The binder covers a surface made mostly of β-strands on a UPAR/Ly6 domain of the urokinase plasminogen activator surface receptor from Chlorocebus aethiops. Nonpolar side chains share this surface with both basic and acidic ones.

Target sequence: LRCMQCKSNGDCRVEECALGQDLCRTTIVRMWEEGEELELVEKSCTHSEKTNRTMSYRTGLKITSLTEVVCGLDLCNQGNSGRAVTFSRSRY

Starting antibody Fv: VH: EVQLVQSGAEVKKPGSSVKVSCKASGYSFDFHWIHWVRQAPGQGLEWIGEILSEVSYANYNQKFKDRATLTVDKSTSTAYMELSSLRSEDTAVYYCARMEYDEDSDDLQNIWGQGTLVTVSS VL: DIQMTQSPSSVSASVGDRVTITCKASQGISNSLAWYQQKPGKSPKLLIYAADKLASGVPSRFSDSGSGTDFTLTISSLQPEDFATYFCQQYLIKPWTFGGGTKVEIK

A model of the two together, with the target as the first chain:
Amino acid sequence: LRCMQCKSNGDCRVEECALGQDLCRTTIVRMWEEGEELELVEKSCTHSEKTNRTMSYRTGLKITSLTEVVCGLDLCNQGNSGRAVTFSRSRY
Amino acid sequence: EVQLVQSGAEVKKPGSSVKVSCKASGYSFDFHWIHWVRQAPGQGLEWIGEILSEVSYANYNQKFKDRATLTVDKSTSTAYMELSSLRSEDTAVYYCARMEYDEDSDDLQNIWGQGTLVTVSS
Amino acid sequence: DIQMTQSPSSVSASVGDRVTITCKASQGISNSLAWYQQKPGKSPKLLIYAADKLASGVPSRFSDSGSGTDFTLTISSLQPEDFATYFCQQYLIKPWTFGGGTKVEIK
């Protein structure tokens, strides 16, 4: 299995998954603090037991959330296909 | 049982670098901020920065931004703090900590490593 | 940066005494204030967070009053294990900042 491997700084490469890594992941972290919003995206191979998940918490004025989506096809986390972000786009 | 276990004390010369490790056990390392705080002898506490383990995203106190580097190794559940261009003023005990104040979490939210003494002397 | 100013820097007290420690923020921090206890050679221990909430396992003799900029930690009846240094900390705005500490010593 091959997956995109992307660091949060935007550096990406193709990763050949190790034994026991049968899924690709896309992890999206959103942070909101005092009117500032940041979105960070990481991608990689991940182990076969991973499932989709969403988590969040607040510390002071900072809200931090995670959305992680997994998929099992070759390079399936390429582009936006591995993101759990809702995207609405009208073609009309 | 949740623990943060840090690497041992170090003696360094001015101008060198130090890398302190902080190994987490007894809980998931995922999706938790690890904070780094230092305490010079006879002084108060100083926040160096924080790193989110899940995406290796770090924020720094501006005072340390040019010299400090925070990293994580998810495979070993270990966070690292590296401080370069050491001066005698950097002599301190360095702590890693999980400093969470979120009332909605059922997990332990405030856990400190045992501290790592870094001594910078010629 | 938000400066956190503690007073007094030290206090000499006997077992059973009421001890108060003040902490002032250089600007409003709402209720984003924590208190820590630290014994020699040990890591800080959280006592109070969100200005008035006791951390798990902390005795009820510890309390805080105040909000905004002025906060007061109270130990209602000092016990032998309470001789330590106490720090306030704001966590509203990065960098997080700590007070200079108050050493509570046996008289």
């Amino acid at each position: 299995l091959r997956c995109m491997q992307c660091k949060s700084n935007g550096d990406c490469r193709v990763e050949e998954c190790a034994l026991g890594q049968d899924l690709c992941r896309t992890t999206i972290v959103r942070m909101w603090e005092e009117g500032e919003e940041l979105e960070l995206v990481e991608k990689s191979c991940t182990h076969s037991e991973k499932t989709n998940r969403t988590m969040s918490y607040r510390t002071g004025l900072k809200i931090t959330s995670l959305t992680e989506v997994v998929c099992g096809l070759d390079l399936c986390n390429q582009g936006n296909s591995g993101r759990a972000v809702t995207f609405s786009r009208s073609r009309y | 049982e949740v623990q943060l276990v840090q690497s041992g004390a170090e003696v360094k010369k001015p101008g060198s670098s130090v890398k302190v490790s902080c190994k987490a056990s007894g809980y998931s390392f995922d999706f938790h901020w690890i904070h780094w705080v230092r305490q010079a002898p006879g002084q108060g506490l100083e926040w160096i920065g924080e790193i989110l383990s899940e995406v290796s995203y770090a924020n720094y106190n501006q005072k340390f931004k040019d010299r400090a580097t925070l990293t994580v190794d998810k495979s070993t559940s270990t966070a690292y703090m590296e401080l370069s261009s050491l001066r005698s003023e950097d002599t301190a005990v360095y702590y890693c900590a999980r400093m969470e104040y979120d009332e909605d979490s059922d997990d332990l939210q405030n856990i400190w490593g045992q501290g790592t003494l870094v001594t910078v002397s010629s | 940066d938000i400066q956190m100013t503690q007073s007094p820097s030290s206090v000499s007290a006997s077992v059973g005494d009421r001890v108060t420690i003040t902490c002032k923020a250089s600007q409003g921090i709402s209720n984003s204030l924590a208190w820590y206890q630290q014994k020699p050679g040990k890591s800080p221990k959280l006592l109070i967070y969100a200005a008035d909430k006791l951390a798990s396992g902390v005795p009820s003799r510890f309390s805080d009053s105040g909000s905004g900029t002025d906060f007061t930690l109270t130990i209602s009846s000092l016990q032998p294990e309470d001789f330590a240094t106490y720090f306030c900390q704001q966590y509203l705005i990065k960098p997080w900042t700590f007070g200079g500490g108050t050493k509570v010593e046996i008289k």

Numbering runs sequentially along each chain, and binder residues are labelled heavy or light. Every structure and every change in binding described here is a prediction, not a measurement. The starting design is the first running best.

The first variant is heavy D30Q + heavy E50D. Heavy D30 forms salt bridges with target K50 and R53, and heavy E50 with target K62. The pair is predicted to render the binder less potent. No reliable pose emerges, but neutralizing one carboxylate and shortening the reach of the other could weaken these charge pairs.

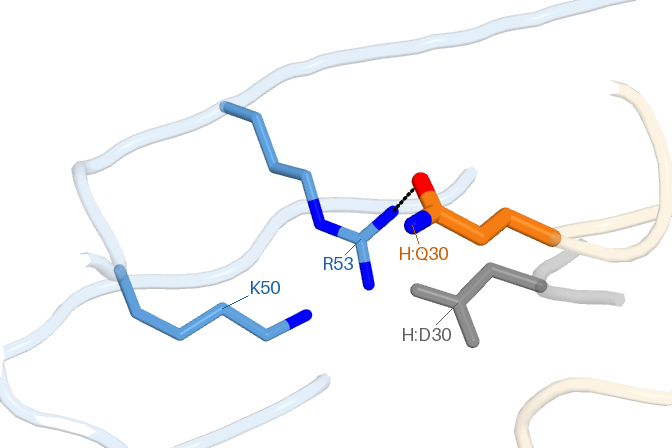
Heavy D30Q is shown with the old side chain in gray, the new one in orange, and target K50 and R53 in blue. Dashes in these pictures mark polar contacts in a single prediction; some don't hold up in repeat predictions, and the text doesn't count them.

In heavy W33D + heavy N59D + light L92V, the outgoing tryptophan lies against target M31, Y57 and K62, hydrogen-bonding to that tyrosine. Heavy N59 grazes target K62, and light L92 meets target L61. The predicted effect is to weaken binding. The new contacts are uncertain, though burying a charge in place of a large ring is plausibly costly.

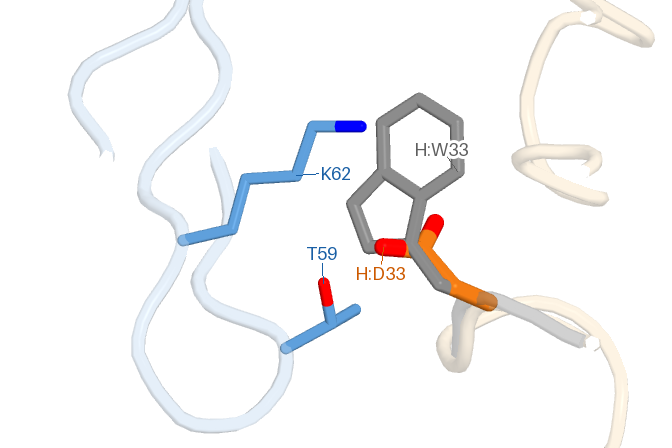
Heavy W33D appears with target T59 and K62, the old binder overlaid on the new pose.

Heavy F31M + light Y91N replaces two rings, the first resting on target M55, Y57, T64, S65 and L66, the second on target G60. Introducing them is expected to lower binding. Without a dependable pose, the loss cannot be traced to either position.

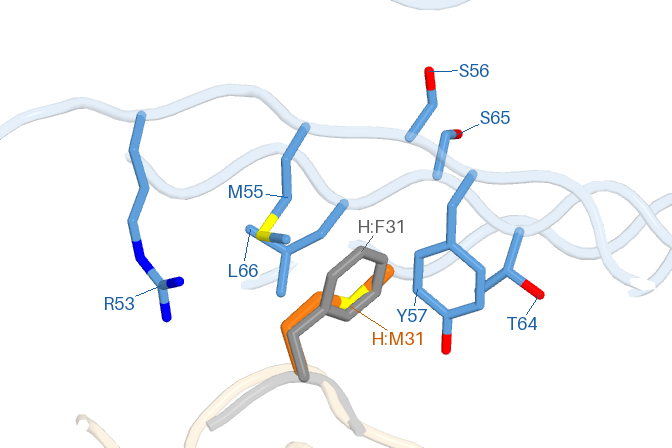
Heavy F31M is shown among target M55, Y57, T64 and L66.

In heavy S56K + heavy D102W, the serine has no lasting target contact, while the aspartate touches target Y57 and R58 and hydrogen-bonds to the latter's backbone. The variant is likely a setback for predicted binding. Its placement is unresolved, but tryptophan may be a poor substitute for a small hydrogen-bond acceptor in CDR-H3.

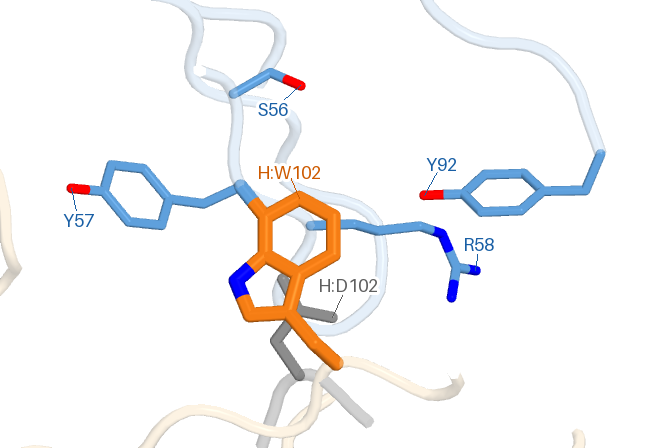
Heavy D102W is drawn with target S56, Y57, R58 and Y92.

Heavy E50Q + heavy Y57W alters the partner of target K62 and the ring covering target M31, L38 and L40. Relative to the running best, it is computed to be detrimental to binding. The pose is unclear. Both variants that alter heavy E50 lose ground, hinting that its salt bridge matters, though neither isolates it.

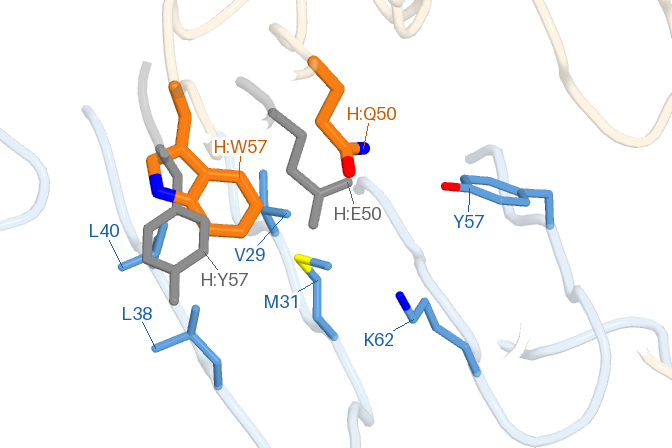
Heavy Y57W and heavy E50Q appear with target M31, L38, L40 and K62.

Heavy E54M + heavy S56N falls in CDR-H2. The glutamate touches target T27 and L66 and pairs with target R53, but lies near target E68; the serine has no steady partner. The binder is predicted to outperform the running best, and both changes carry forward. Heavy M54 contacts target T27, V29 and L66, while heavy N56 stays free. Removing a repelled charge from a largely nonpolar patch is the likeliest explanation.

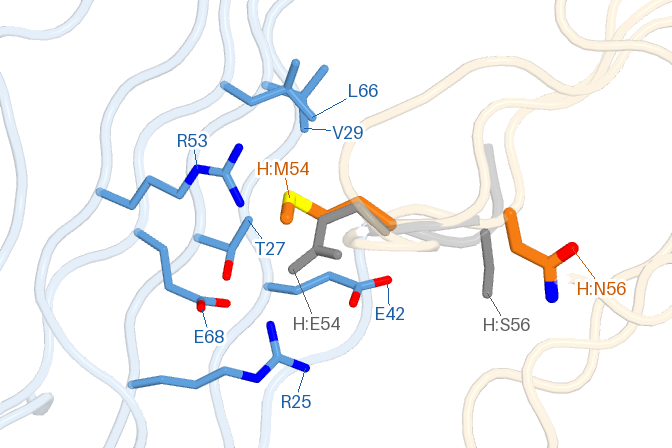
Heavy E54M and heavy S56N are shown with target T27, V29, R53, L66 and E68.

Heavy V55T + heavy Y57I changes a valine lying on target V29, L40 and E42 and the tyrosine over target M31, L38 and L40. It renders the modelled binder far less potent. No trustworthy pose results; a new hydroxyl and a lost ring may cover this hydrophobic patch poorly.

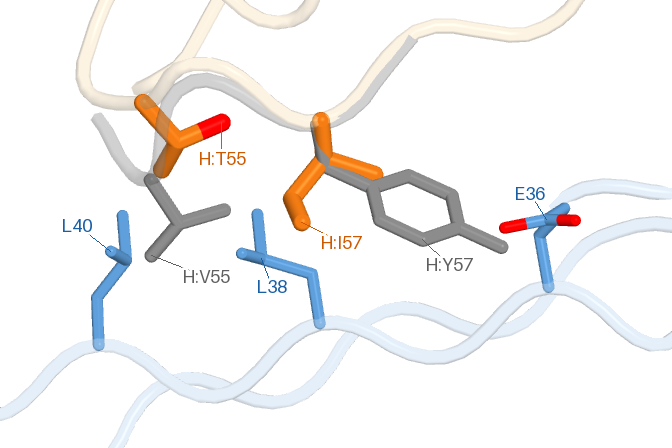
Heavy V55T and heavy Y57I appear with target E36, L38 and L40, the old binder overlaid on the new pose.

Heavy M99H + heavy Y101H centers on target T59, which the methionine brushes and the tyrosine leans on. The computed effect is to leave binding about as it is, so the running best stands. Heavy H99 and H101 make backbone hydrogen bonds to target T59 and R58 respectively, perhaps offsetting the lost packing.

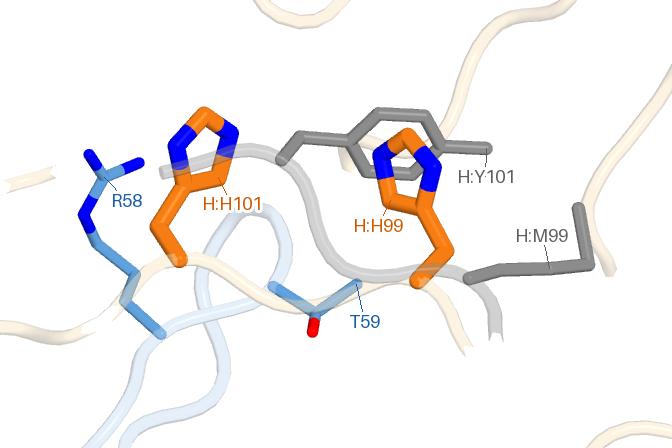
Heavy Y101H and heavy M99H appear with target R58 and T59, the old binder overlaid on the new pose.

Next is heavy F31K + heavy V55Y + heavy L108Y. The phenylalanine contacts target R53, M55 and L66, the valine target V29, L40 and E42, and the leucine target Y57. Introducing these changes is predicted to lower binding sharply. The geometry is uncertain, but lysine could repel target R53, and either tyrosine could crowd its site.

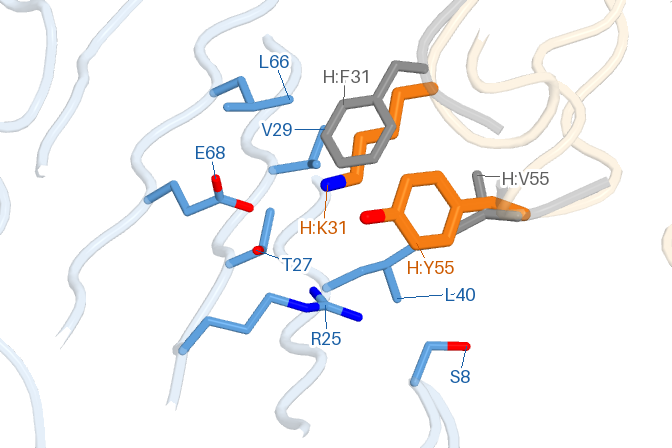
Heavy F31K and heavy V55Y appear with target T27, V29, L40 and L66, the old binder overlaid on the new pose.

Heavy D30Y + light Y91Q replaces residues that now only skim the surface, at target K50 and L66 and at target T59 and G60 respectively. It is likely a major setback for predicted binding. No clear pose forms, and such faint original contacts do not explain so large a loss.

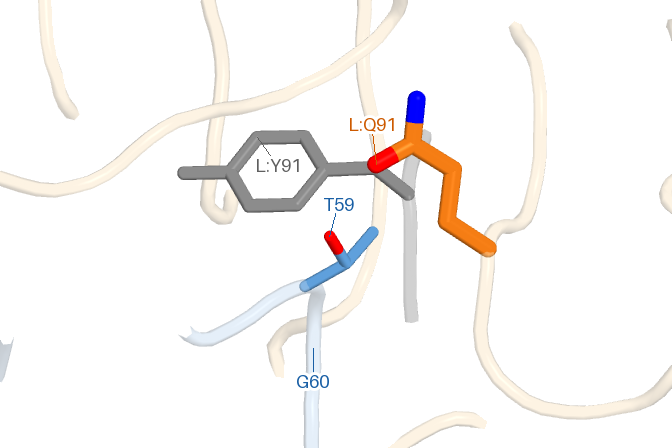
Light Y91Q is drawn with target T59 and G60.

In heavy W33F + heavy Y101F, the tryptophan covers target M31, Y57 and K62 and hydrogen-bonds to target T64, while the tyrosine meets target T59. The pair is predicted to be neutral for binding and is not kept. Heavy F33 retains only target Y57, and heavy F101 grazes target T59. New hydrogen bonds from heavy Y57 to target K62 and Y92 may compensate.

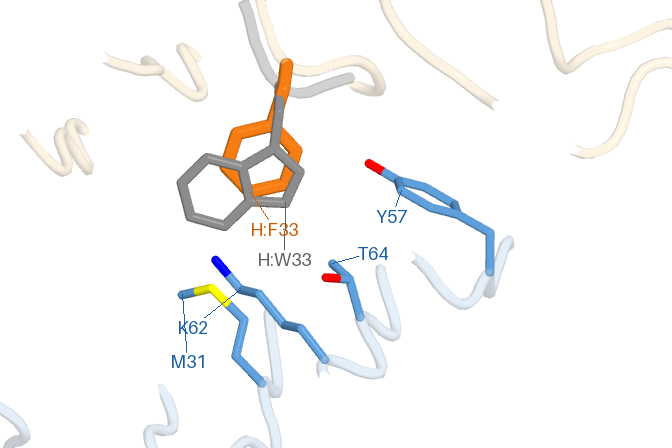
Heavy W33F is shown with target M31, Y57, K62 and T64.

Heavy M54I + heavy D107E + light L92I exchanges the methionine on target T27, V29 and L66, an aspartate that pairs with target R53 and touches target M55, and the leucine on target L61. The modelled binder underperforms the running best. Heavy I54 loses target V29 and heavy E107 loses the salt bridge, while light I92 adds a backbone hydrogen bond to target L61. The combination may fit less well, but no single cause can be assigned.

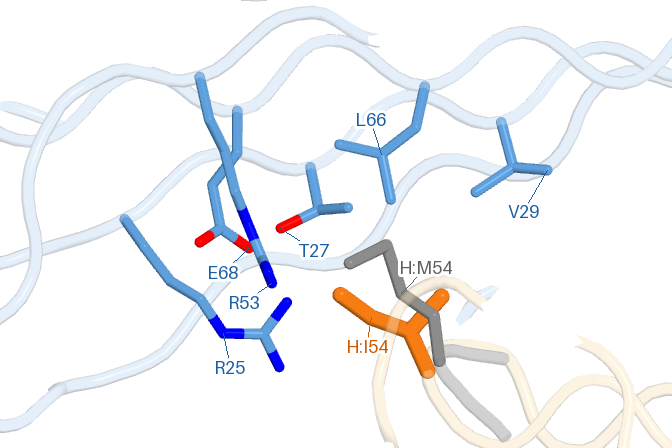
Heavy M54I appears with target T27, V29, R53 and L66.

In heavy S28D + heavy Y101F + light K94L, the serine hydrogen-bonds to target R53, the tyrosine rests on target T59, and the lysine pairs with target E33 while sitting near target K62. The set is predicted to render the binder more potent, and all three carry forward. Heavy D28 forms salt bridges with target K50 and R53 despite nearby target E68, heavy F101 keeps target T59, and light L94 makes only glancing contact. Better charge matching at both sites probably contributes.

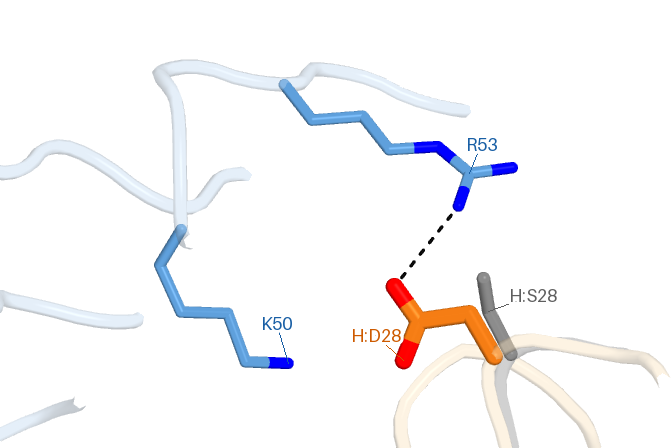
Heavy S28D is drawn with target K50 and R53.

Heavy S53P + heavy M54V + heavy D107N replaces a serine without stable contacts, the methionine on target T27, V29 and L66, and the aspartate at target R53 and M55. The expected effect is to strengthen binding slightly, and the set is kept. Heavy V54 holds only target T27, heavy N107 brushes target M55, and heavy P53 stays off the target. These sparser contacts do not explain the gain; proline might steady CDR-H2.

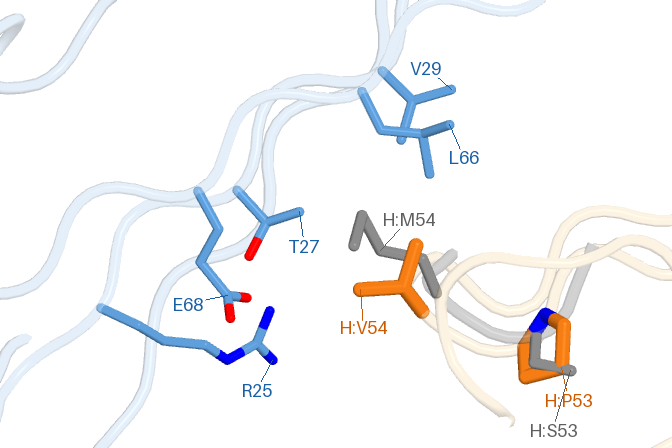
Heavy M54V and heavy S53P are shown with target T27, V29 and L66.

In heavy W33F + heavy N56S, the tryptophan again engages target M31, Y57, K62 and T64, and the asparagine has no regular partner. Introducing the pair leaves predicted binding intact, and the running best stays. Heavy F33 touches only target Y57 and heavy S56 remains free, suggesting that a ring against that tyrosine is enough.

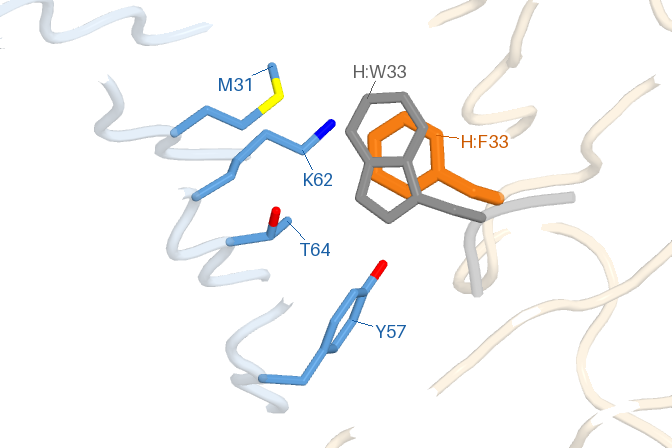
Heavy W33F appears beside target M31, Y57, K62 and T64.

Heavy L52V + heavy Y57F changes a leucine on target V29 and L66 and the tyrosine on target M31, L38 and L40. The prediction is a setback. Heavy F57 keeps those ring contacts, whereas heavy V52 scarcely reaches target L66 and loses target V29. The shorter side chain may be responsible, though the missing hydroxyl cannot be excluded.

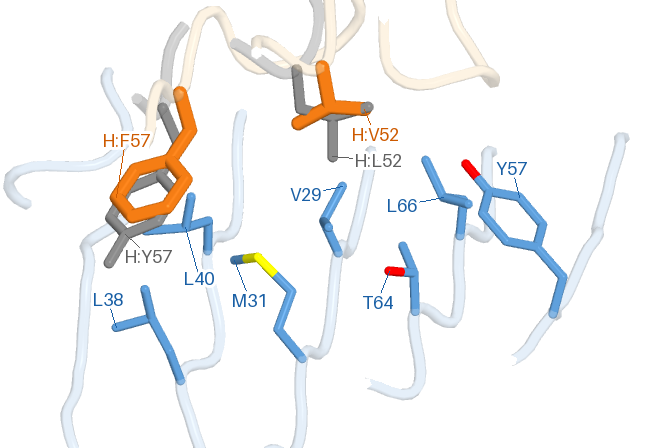
Heavy Y57F and heavy L52V are drawn with target V29, M31, L38, L40 and L66.

In heavy F31S + light I93R, the phenylalanine spans target T27, R53, M55, L66 and E68, with a backbone hydrogen bond to target Y57, and the isoleucine meets target L61. The pair is computed to be beneficial for binding and carries forward. Heavy S31 keeps the backbone bond and hydrogen-bonds to target R53, while light R93 keeps target L61 and adds a salt bridge with target E34. These polar gains may outweigh the lost ring.

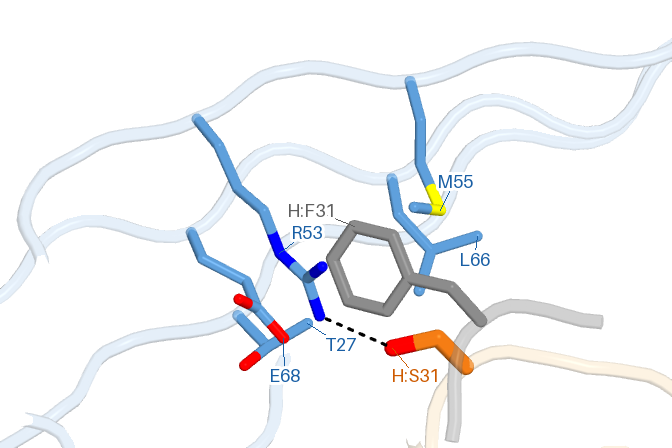
Heavy F31S is shown among target T27, R53, M55, L66 and E68.

Heavy S31F + heavy W33F + heavy E103D replaces the serine bonded to target R53 and Y57, the tryptophan at target M31, Y57 and T64, and a glutamate with no steady contact. The binder is predicted to perform like the running best and is not adopted. Heavy F31 regains its broad packing, heavy F33 keeps target Y57, and heavy D103 stays free. This hints that light R93 supplied much of the preceding gain, without isolating it.

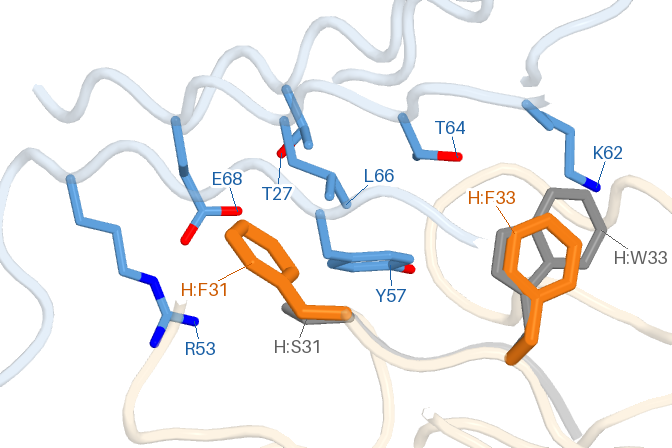
Heavy S31F and heavy W33F appear with target T27, R53, Y57, T64 and L66.

In heavy V55N + light Y91H, the valine sits against target S8, V29 and L40, its backbone hydrogen-bonded to that serine, and the tyrosine rests on target T59. The pair is expected to render the binder far less potent. Heavy N55 retains only target L40, and light H91 trades its packing for a backbone hydrogen bond with target G60. A polar amide probably suits the valine's patch poorly, although the light change may share the blame.

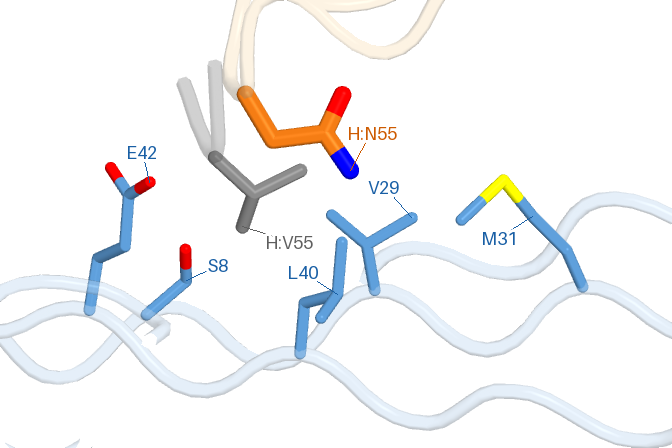
Heavy V55N is drawn with target S8, V29, M31, L40 and E42.

The best design overall carries heavy S28D + F31S + S53P + E54V + S56N + Y101F + D107N and light I93R + K94L. It is predicted to bind far better than the start, and its interface is modelled with confidence.

Final sequence: VH: EVQLVQSGAEVKKPGSSVKVSCKASGYDFDSHWIHWVRQAPGQGLEWIGEILPVVNYANYNQKFKDRATLTVDKSTSTAYMELSSLRSEDTAVYYCARMEFDEDSDNLQNIWGQGTLVTVSS VL: DIQMTQSPSSVSASVGDRVTITCKASQGISNSLAWYQQKPGKSPKLLIYAADKLASGVPSRFSDSGSGTDFTLTISSLQPEDFATYFCQQYLRLPWTFGGGTKVEIK

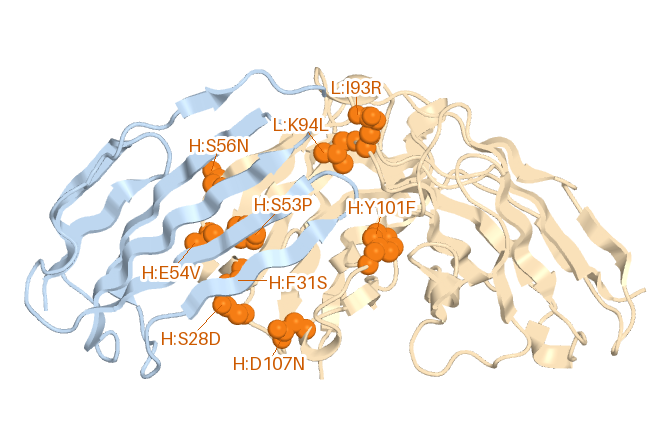
The whole final complex is shown with the target in pale blue, the binder in pale orange, and side chains that differ from the start as orange spheres.

Against this target, the predictions favor a largely nonpolar CDR-H2 over target T27, V29, M31, L38 and L40: leucine at heavy 52, valine or methionine at heavy 54, valine at heavy 55 and tyrosine at heavy 57. They also favor an aromatic ring at heavy 33 against target Y57, with heavy F101, light Y91 and light W96 around target T59 and light L92 on target L61. Heavy 31 accepts serine or phenylalanine.

Around that packing, the predictions favor matched charges: acids at heavy 28 and 30 toward target R53 and R25, glutamate at heavy 50 for target K62, and arginine at light 93 for target E34. They argue against acids at heavy 33 or 54, lysine at heavy 31, tryptophan at heavy 102, and replacing heavy D30, E50, V55 or Y57 or light Y91. Since every variant combines changes, each single-position preference remains an inference.